The binder covers a patch of a bacterial glutaredoxin where loops meet the edges of helices and strands. At one side lies a threonine-rich loop running into a cysteine, a proline and an aspartate. At the other, leucine and methionine sit beside lysine and arginine, with a valine, a tyrosine and exposed backbone nearby.

Target sequence: MPETADTKVIVYTTPTCPDCRALKAWLDARGVPFEERDLSDQTVMEEAKARTGVRVAPITLVGEKVFYGTFPSQKPGLAEALGLSKAA

Starting nanobody: QVQLVETGGGLVQAGGSLRLSCAASGSISSIALMGWFRQAPGKEREFVATILWEGGSTYYADSVKGRFTISRDNGKNMVYLQMHSLKPEDTAIYYCAAADFGSITDERDYDYWGQGTQVTVSS

Here is the predicted structure of the unmutated complex.
């Protein structure tokens, strides 16, 4: 069984967000499965606020860890949380 | 129900400095992010800088990193954009913008906008 199947990755996005697009592309390129939730849906937006306290997109959840901000600002922490920083 | 008013624009020579101010009023407790966009003649409006209301984290477009600094006055409802080493390419109308929830760099996610202030950088 793939170990990454047990580490849930959720990305909260907005429809036209460039950082959201860059973040998703980066995850796809590295074969990381994720669930996308669309913040333009009011129910999703309220879920994200209640769950994380964060009001900026993109928001990335890796298990219990919460990342937010522009994609470049999230990337180092995401790589570590996903076990990608040891790929060298 | 948030009003934004920009001041501080003007004409400056290349290499010079300007400080833009944005005063926010109204239901400002709802703001999550506040920052600046700009529109140069014949170009689309582009992201410049944003500061997060909670925690004060700052984000910048690559074209202005190291030259511009966004800051917020905690005792007042003011956000500032300190611009140094100005170039003719920085010539634009600068807009203050704020959002209750949104992405940092996508103007479509910003709910409130000022009227803009002109910055002109002469060579």
């Amino acid at each position: 069984m793939p170990e990454t199947a047990d580490t849930k990755v959720i990305v909260y996005t907005t429809p036209t967000c460039p950082d959201c697009r860059a973040l998703k592309a980066w995850l796809d390129a590295r074969g990381v499965p994720f669930e996308e939730r669309d913040l333009s849906d009011q129910t999703v937006m309220e879920e994200a606020k209640a769950r994380t306290g964060v009001r900026v997109a993109p928001i990335t959840l890796v298990g219990e860890k919460v990342f937010y901000g522009t994609f470049p600002s999230q990337k180092p922490g995401l790589a570590e949380a996903l076990g990608l920083s040891k790929a060298a | 129900q948030v009003q934004l008013v920009e001041t501080g624009g003007g004409l400056v020579q290349a290499g010079g400095s300007l400080r833009l101010s944005c005063a926010a009023s109204g239901s400002i407790s709802s703001i999550a992010l506040m920052g600046w966009f700009r529109q140069a003649p014949g170009k689309e409006r582009e992201f410049v800088a944003t500061i997060l209301w909670e925690g004060g984290s700052t984000y910048y477009a690559d074209s202005v990193k190291g030259r511009f600094t966004i800051s917020r006055d905690n005792g007042k409802n003011m956000v500032y954009l300190q611009m140094h080493s100005l170039k003719p390419e920085d010539t634009a109308i600068y807009y203050c913008a704020a959002a209750d929830f949104g992405s940092i760099t996508d103007e479509r996610d910003y709910d409130y906008w000022g009227q803009g202030t002109q910055v002109t950088v002469s060579s």

Numbering is sequential along each chain, not by an antibody scheme. Every structure here is modeled and every verdict on binding is a prediction drawn from it, with nothing measured.

At the start, the binder's CDR1 meets target Arg55 and Val56, while CDR2 lies against Val56 and the stretch from Tyr68 to Thr70. CDR3 spans the patch, from target Met45 and Lys49 across to Thr14 and Asp19. Each candidate is built on the best design so far and compared with it.

## Candidate 1: CDR1 and CDR3

Assuming the binder acquires Leu33Ile + Asp106Gln, the complex is predicted to be less stable. Ile33 rests on target Val56 as leucine does. Asp106 hydrogen-bonds to target Thr16 and the Cys17 backbone, whereas the longer, neutral glutamine bonds to the Thr16 backbone and lets go of Cys17. That may be the cost, despite a new backbone bond from binder Ile104 to target Ala57, but the swaps are not separated. The starting design stays.

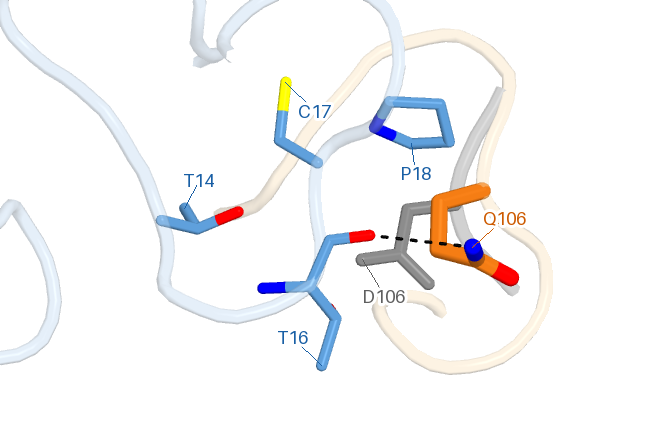
Asp106Gln beside target Thr14, Thr16, Cys17 and Pro18, with the old side chain gray, the new one orange and the target's residues blue. Here and below, any dashes link polar atoms that lie close in one sampled model; only those that persist from model to model count as bonds in the text.

## Candidate 2: CDR3

Modeled next is Phe101His + Thr105Pro, which appears to impair binding severely. Phe101 normally nestles among target Leu39, Met45, Lys49 and Arg55, and Thr105 hydrogen-bonds to target Asp19. The variant cannot be placed reliably. Histidine is more polar than phenylalanine, and proline removes a hydroxyl while constraining the loop, so either could be responsible.

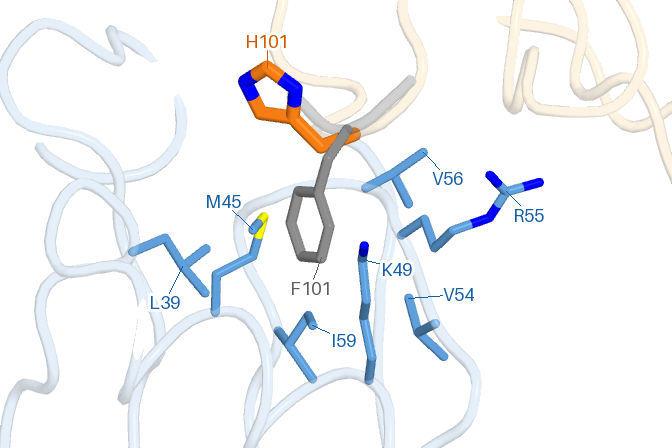
Phe101His, overlaid on the earlier pose, among target Leu39, Met45, Lys49 and Arg55.

## Candidate 3: CDR3

Ile104Val is a predicted gain for binding. Isoleucine lies against target Gly69 and Thr70, while valine, one carbon smaller, touches only Thr70. Losing a contact does not explain the gain, though the shorter side chain may let the loop settle more easily. Val104 is carried forward.

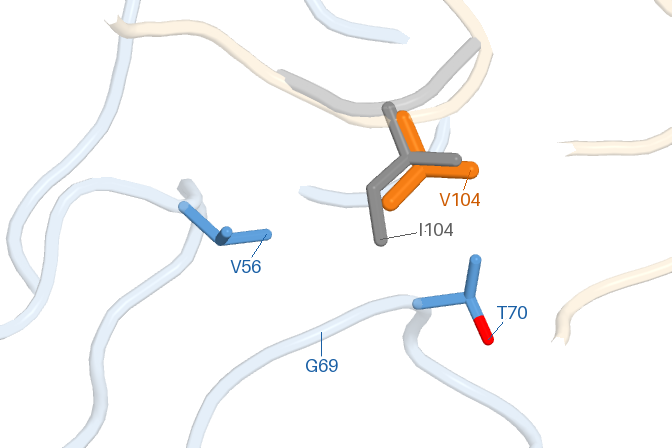
Ile104Val near target Val56, Gly69 and Thr70.

## Candidate 4: CDR1 and CDR2

With Ala32Glu + Tyr59Leu, predicted binding weakens sharply. Ala32 sits against target Arg55, and the Tyr59 ring covers target Gly69 and Thr70. Glutamate next to arginine sounds attractive, but no dependable arrangement emerges. There may be too little room for it, or leucine may be a poor substitute for a flat ring.

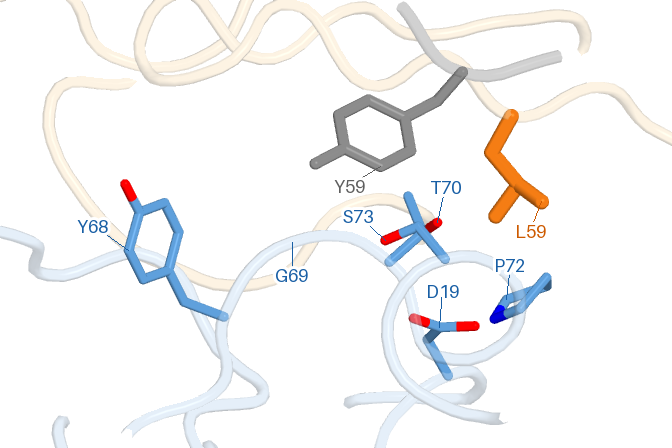
Tyr59Leu with target Tyr68, Gly69, Thr70 and Ser73.

## Candidate 5: CDR3

The computed consequence of Phe101Ile + Thr105Arg is much weaker binding. Arg105 turns the hydrogen bond to target Asp19 into a salt bridge and touches Thr70. Ile101, however, keeps only Met45 of the ring's target neighbors. Binder Gly102 also loses its backbone bond to target Arg55, and binder Arg108 leaves Thr16. The new charge pair probably cannot pay for all that lost contact.

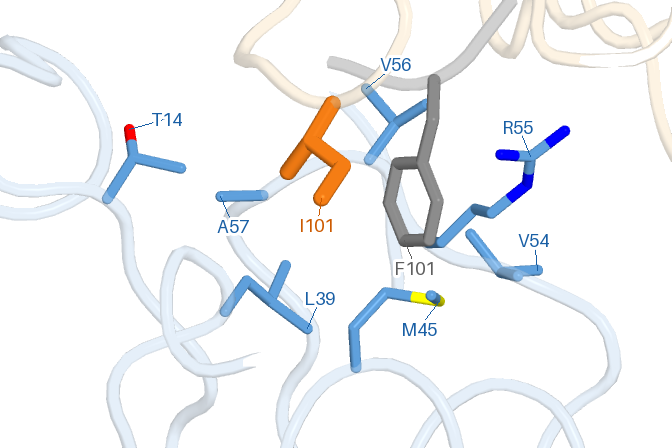
Phe101Ile with target Leu39, Met45, Val54 and Arg55.

## Candidate 6: CDR2 and CDR3

In the event of Tyr59Ser + Gly102Lys, affinity is expected to fall steeply. Serine removes the ring that covers target Gly69 and Thr70. Lysine adds a long side chain where Gly102 bonds backbone to backbone with target Arg55 and Ala57, a close approach that may need glycine. The model finds no convincing fit, so neither idea can be checked.

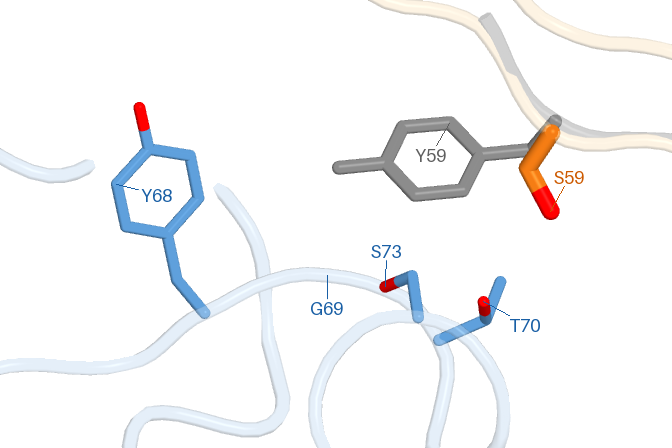
Tyr59Ser, overlaid on the earlier pose, beside target Tyr68, Gly69, Thr70 and Ser73.

## Candidate 7: CDR1

Given Leu33Val alone, the complex is predicted to be far less stable. Leu33 makes a hydrophobic contact with target Val56, and with valine the binder's position becomes uncertain. Isoleucine, also branched near the backbone, keeps that contact in candidate 1, so valine's shorter reach is the likelier problem.

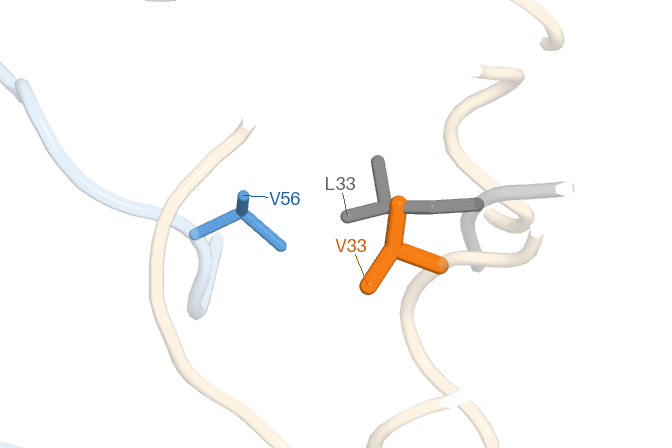
Leu33Val next to target Val56.

## Candidate 8: CDR2 and CDR3

Here the model takes on Tyr59Phe + Phe101Leu, and binding appears badly impaired. Both swaps look conservative, yet no trustworthy complex results. The ring over target Gly69 and Thr70 loses only its hydroxyl, while the ring by Leu39 and Met45 disappears. Position 101 is a natural suspect after candidates 2 and 5, but it has not been changed alone.

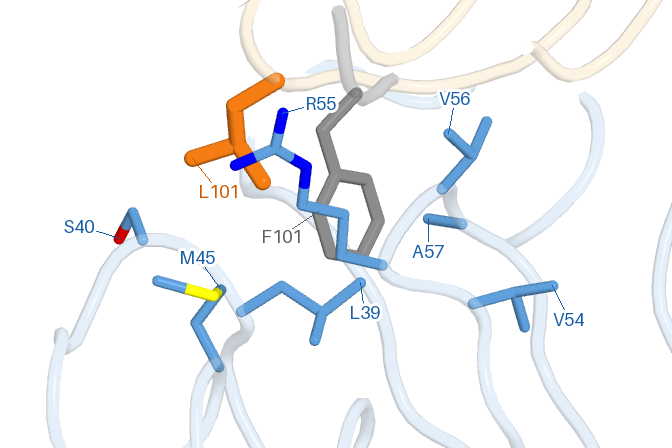
Phe101Leu among target Leu39, Met45, Arg55 and Val56.

## Candidate 9: CDR3

Ser103Thr + Thr105Trp is a large predicted loss for binding. Ser103 fits against target Cys17 and Ala57, where even an extra methyl could crowd it. Tryptophan puts a bulky ring in place of the small residue that bonds to target Asp19. Crowding is plausible at either site, but the variant's placement is too doubtful to tell.

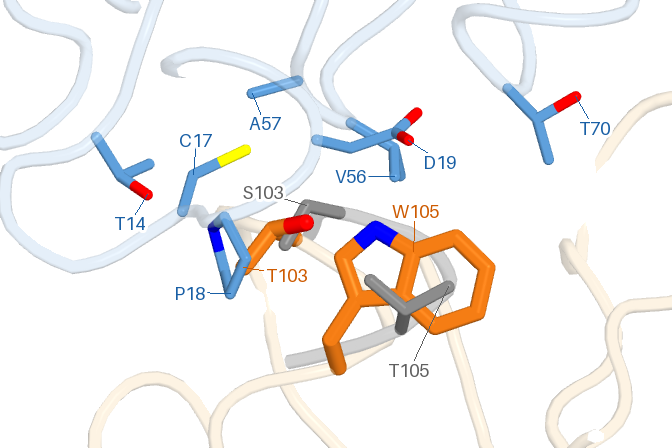
Ser103Thr + Thr105Trp near target Cys17, Pro18, Asp19 and Ala57.

## Candidate 10: CDR3

With Arg108Thr, predicted binding holds about steady. Arginine leans on target Thr16, and threonine hydrogen-bonds to it instead. One modest contact seems to replace another, suggesting that neither length nor positive charge is essential here. The best design so far keeps Arg108.

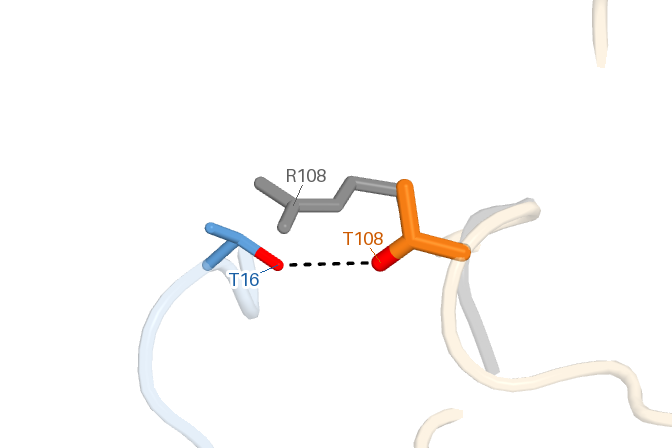
Arg108Thr beside target Thr16.

## Candidate 11: CDR1 and CDR3

For Ile31Gln + Gly102Glu, the modeled consequence is greatly weakened binding, with no reliable docking. Ile31 only grazes target Arg55 at this stage, whereas Gly102 pairs with the backbone of Arg55 and Ala57. Both charges have now fared badly at position 102, which points to a lack of space, although each came with a second swap.

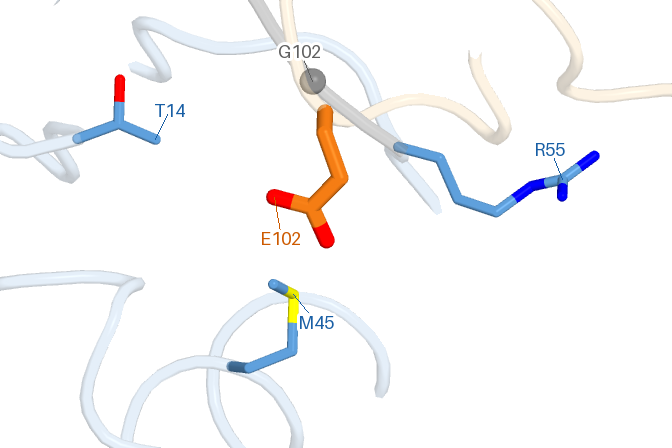
Gly102Glu, overlaid on the earlier pose, near target Thr14, Met45 and Arg55.

## Candidate 12: CDR1 and CDR2

Should the binder take Ala32Gly + Tyr59Trp, predicted affinity increases. Tryptophan keeps tyrosine's contacts with target Gly69 and Thr70, extends over Val56 and Tyr68, and hydrogen-bonds to Ser73. Gly32 largely withdraws from target Arg55.

The neighbors adjust too. Binder Ser29 takes over from Ser30 in a backbone hydrogen bond to Arg55, and binder Ser57 bonds to Tyr68. Binder Asp100 gives up a backbone bond to Arg55 and gains a salt bridge to target Lys49. The broader ring is an appealing explanation, but glycine may contribute, and both swaps are carried forward.

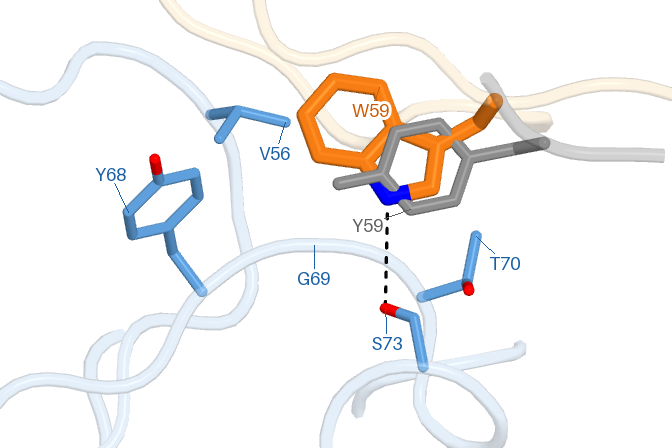
Tyr59Trp with target Val56, Tyr68, Gly69, Thr70 and Ser73.

## Candidate 13: CDR2

Assuming Ser57His, the complex is expected to be about as stable as before. Serine's hydrogen bond to target Tyr68 gives way to histidine resting against the same residue, apparently an even trade. Ser57 stays.

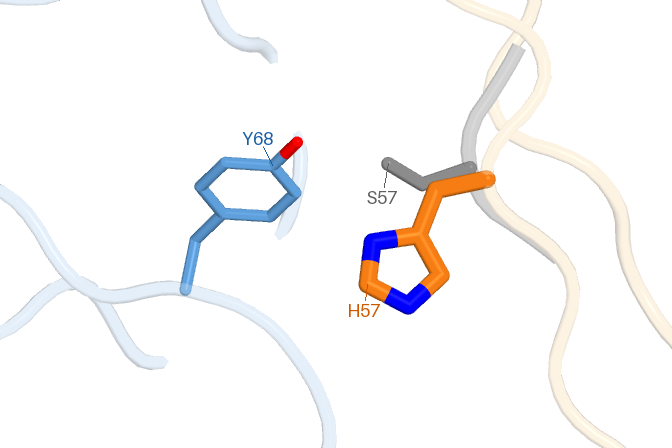
Ser57His beside target Tyr68.

## Candidate 14: CDR1 and CDR2

Ser30Asp + Leu52Tyr is modeled in this case, and it appears to impair binding. Position 30 only brushes target Arg55 either way. Tyr52 keeps leucine's contacts with target Val56 and Tyr68 and adds hydrogen bonds to the target backbone at Gly53 and Arg55. Binder Glu54 gains a salt bridge to Arg55, and Asp100 regains its backbone bond there. These contacts do not explain the loss, though stripping water from polar groups can cost more than new bonds return. Neither swap is kept.

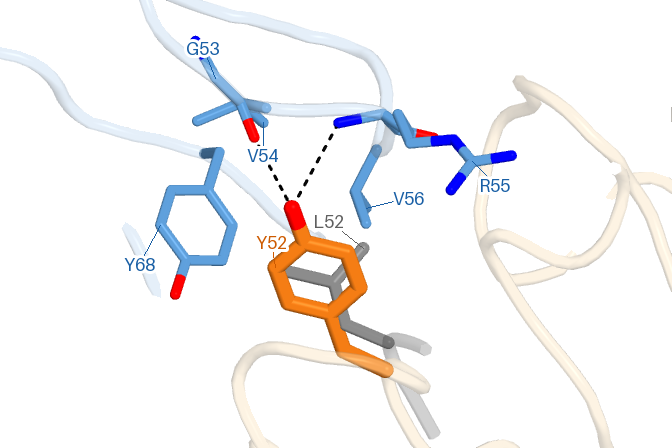
Leu52Tyr with target Gly53, Arg55, Val56 and Tyr68.

## Candidate 15: CDR3

Asp100Pro + Ser103Tyr is computed to be a heavy loss for binding. Proline removes the carboxylate that now pairs with target Lys49 and Arg55, and tyrosine brings a large ring to serine's place against Cys17 and Ala57. No credible complex is found. Lost charge pairing, a stiffened loop and crowding could all contribute.

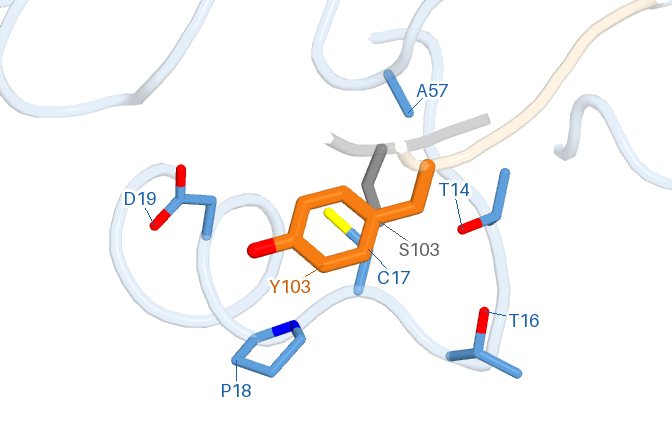
Ser103Tyr near target Thr16, Cys17, Pro18 and Ala57.

## Candidate 16: CDR1 and CDR3

With Leu33Ile + Asp106Gln, predicted binding improves. Ile33 again preserves the contact with target Val56. In this background Asp106 bonds to target Thr16 but no longer touches Cys17. Glutamine keeps a Thr16 bond and the Pro18 contact, adds a bond to the Pro15 backbone and reaches Cys17. Binder Val104 picks up target Gly69, while binder Arg108 stops packing against Thr16.

These are the swaps that lose in candidate 1, now alongside Gly32, Trp59 and Val104. Those changes may have shifted the binder enough to suit a longer side chain at 106, although Ile33 could share the credit. Both are kept.

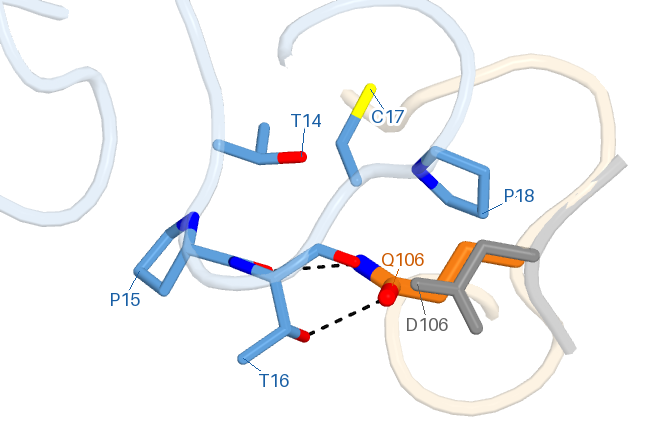
Asp106Gln beside target Pro15, Thr16, Cys17 and Pro18.

## The resulting design

The best design overall carries Ala32Gly + Leu33Ile + Tyr59Trp + Ile104Val + Asp106Gln. It is predicted to bind far better than the start, and its interface is modeled with confidence.

Final sequence: QVQLVETGGGLVQAGGSLRLSCAASGSISSIGIMGWFRQAPGKEREFVATILWEGGSTWYADSVKGRFTISRDNGKNMVYLQMHSLKPEDTAIYYCAAADFGSVTQERDYDYWGQGTQVTVSS

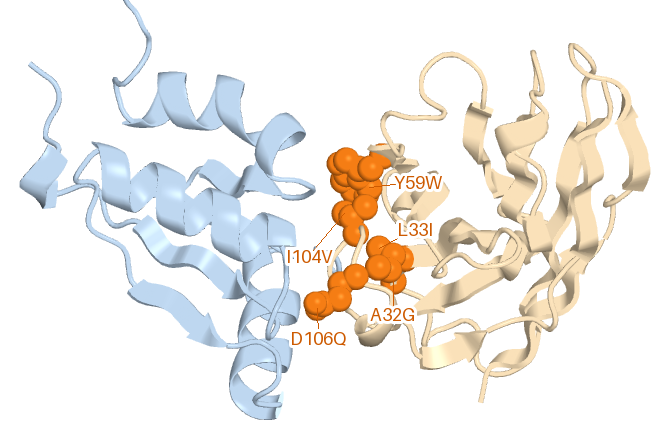
The whole final complex, target pale blue and binder pale orange, with side chains that differ from the start as orange spheres.

## What this target wants

The predictions favor a hydrophobic core built around binder Phe101, set among target Leu39, Met45, Val54, Val56 and Ile59, with Asp100 pairing with target Lys49 and Arg55. They favor keeping Gly102 and Ser103 small where CDR3 passes target Ala57 and Cys17, and valine over isoleucine at 104.

Across target Val56 and Tyr68 to Thr70, the preferred combination is a broad Trp59 with Gly32, Leu52, and leucine or isoleucine at 33. Along the target's Thr14 to Pro18 stretch, the model favors hydrogen-bonding side chains: Asp109, and Gln106 with Ile33 once the other swaps are in place. Binder positions 57 and 108 tolerate the alternatives tried.

The predictions argue against valine at 33 and, less directly because those swaps come in pairs, against replacing Phe101, enlarging 32, 102 or 103, shrinking 59, or putting proline or bulk at 105. An added hydrogen bond or salt bridge does not guarantee a predicted gain, and swaps that lose in one background can deserve another look in the next.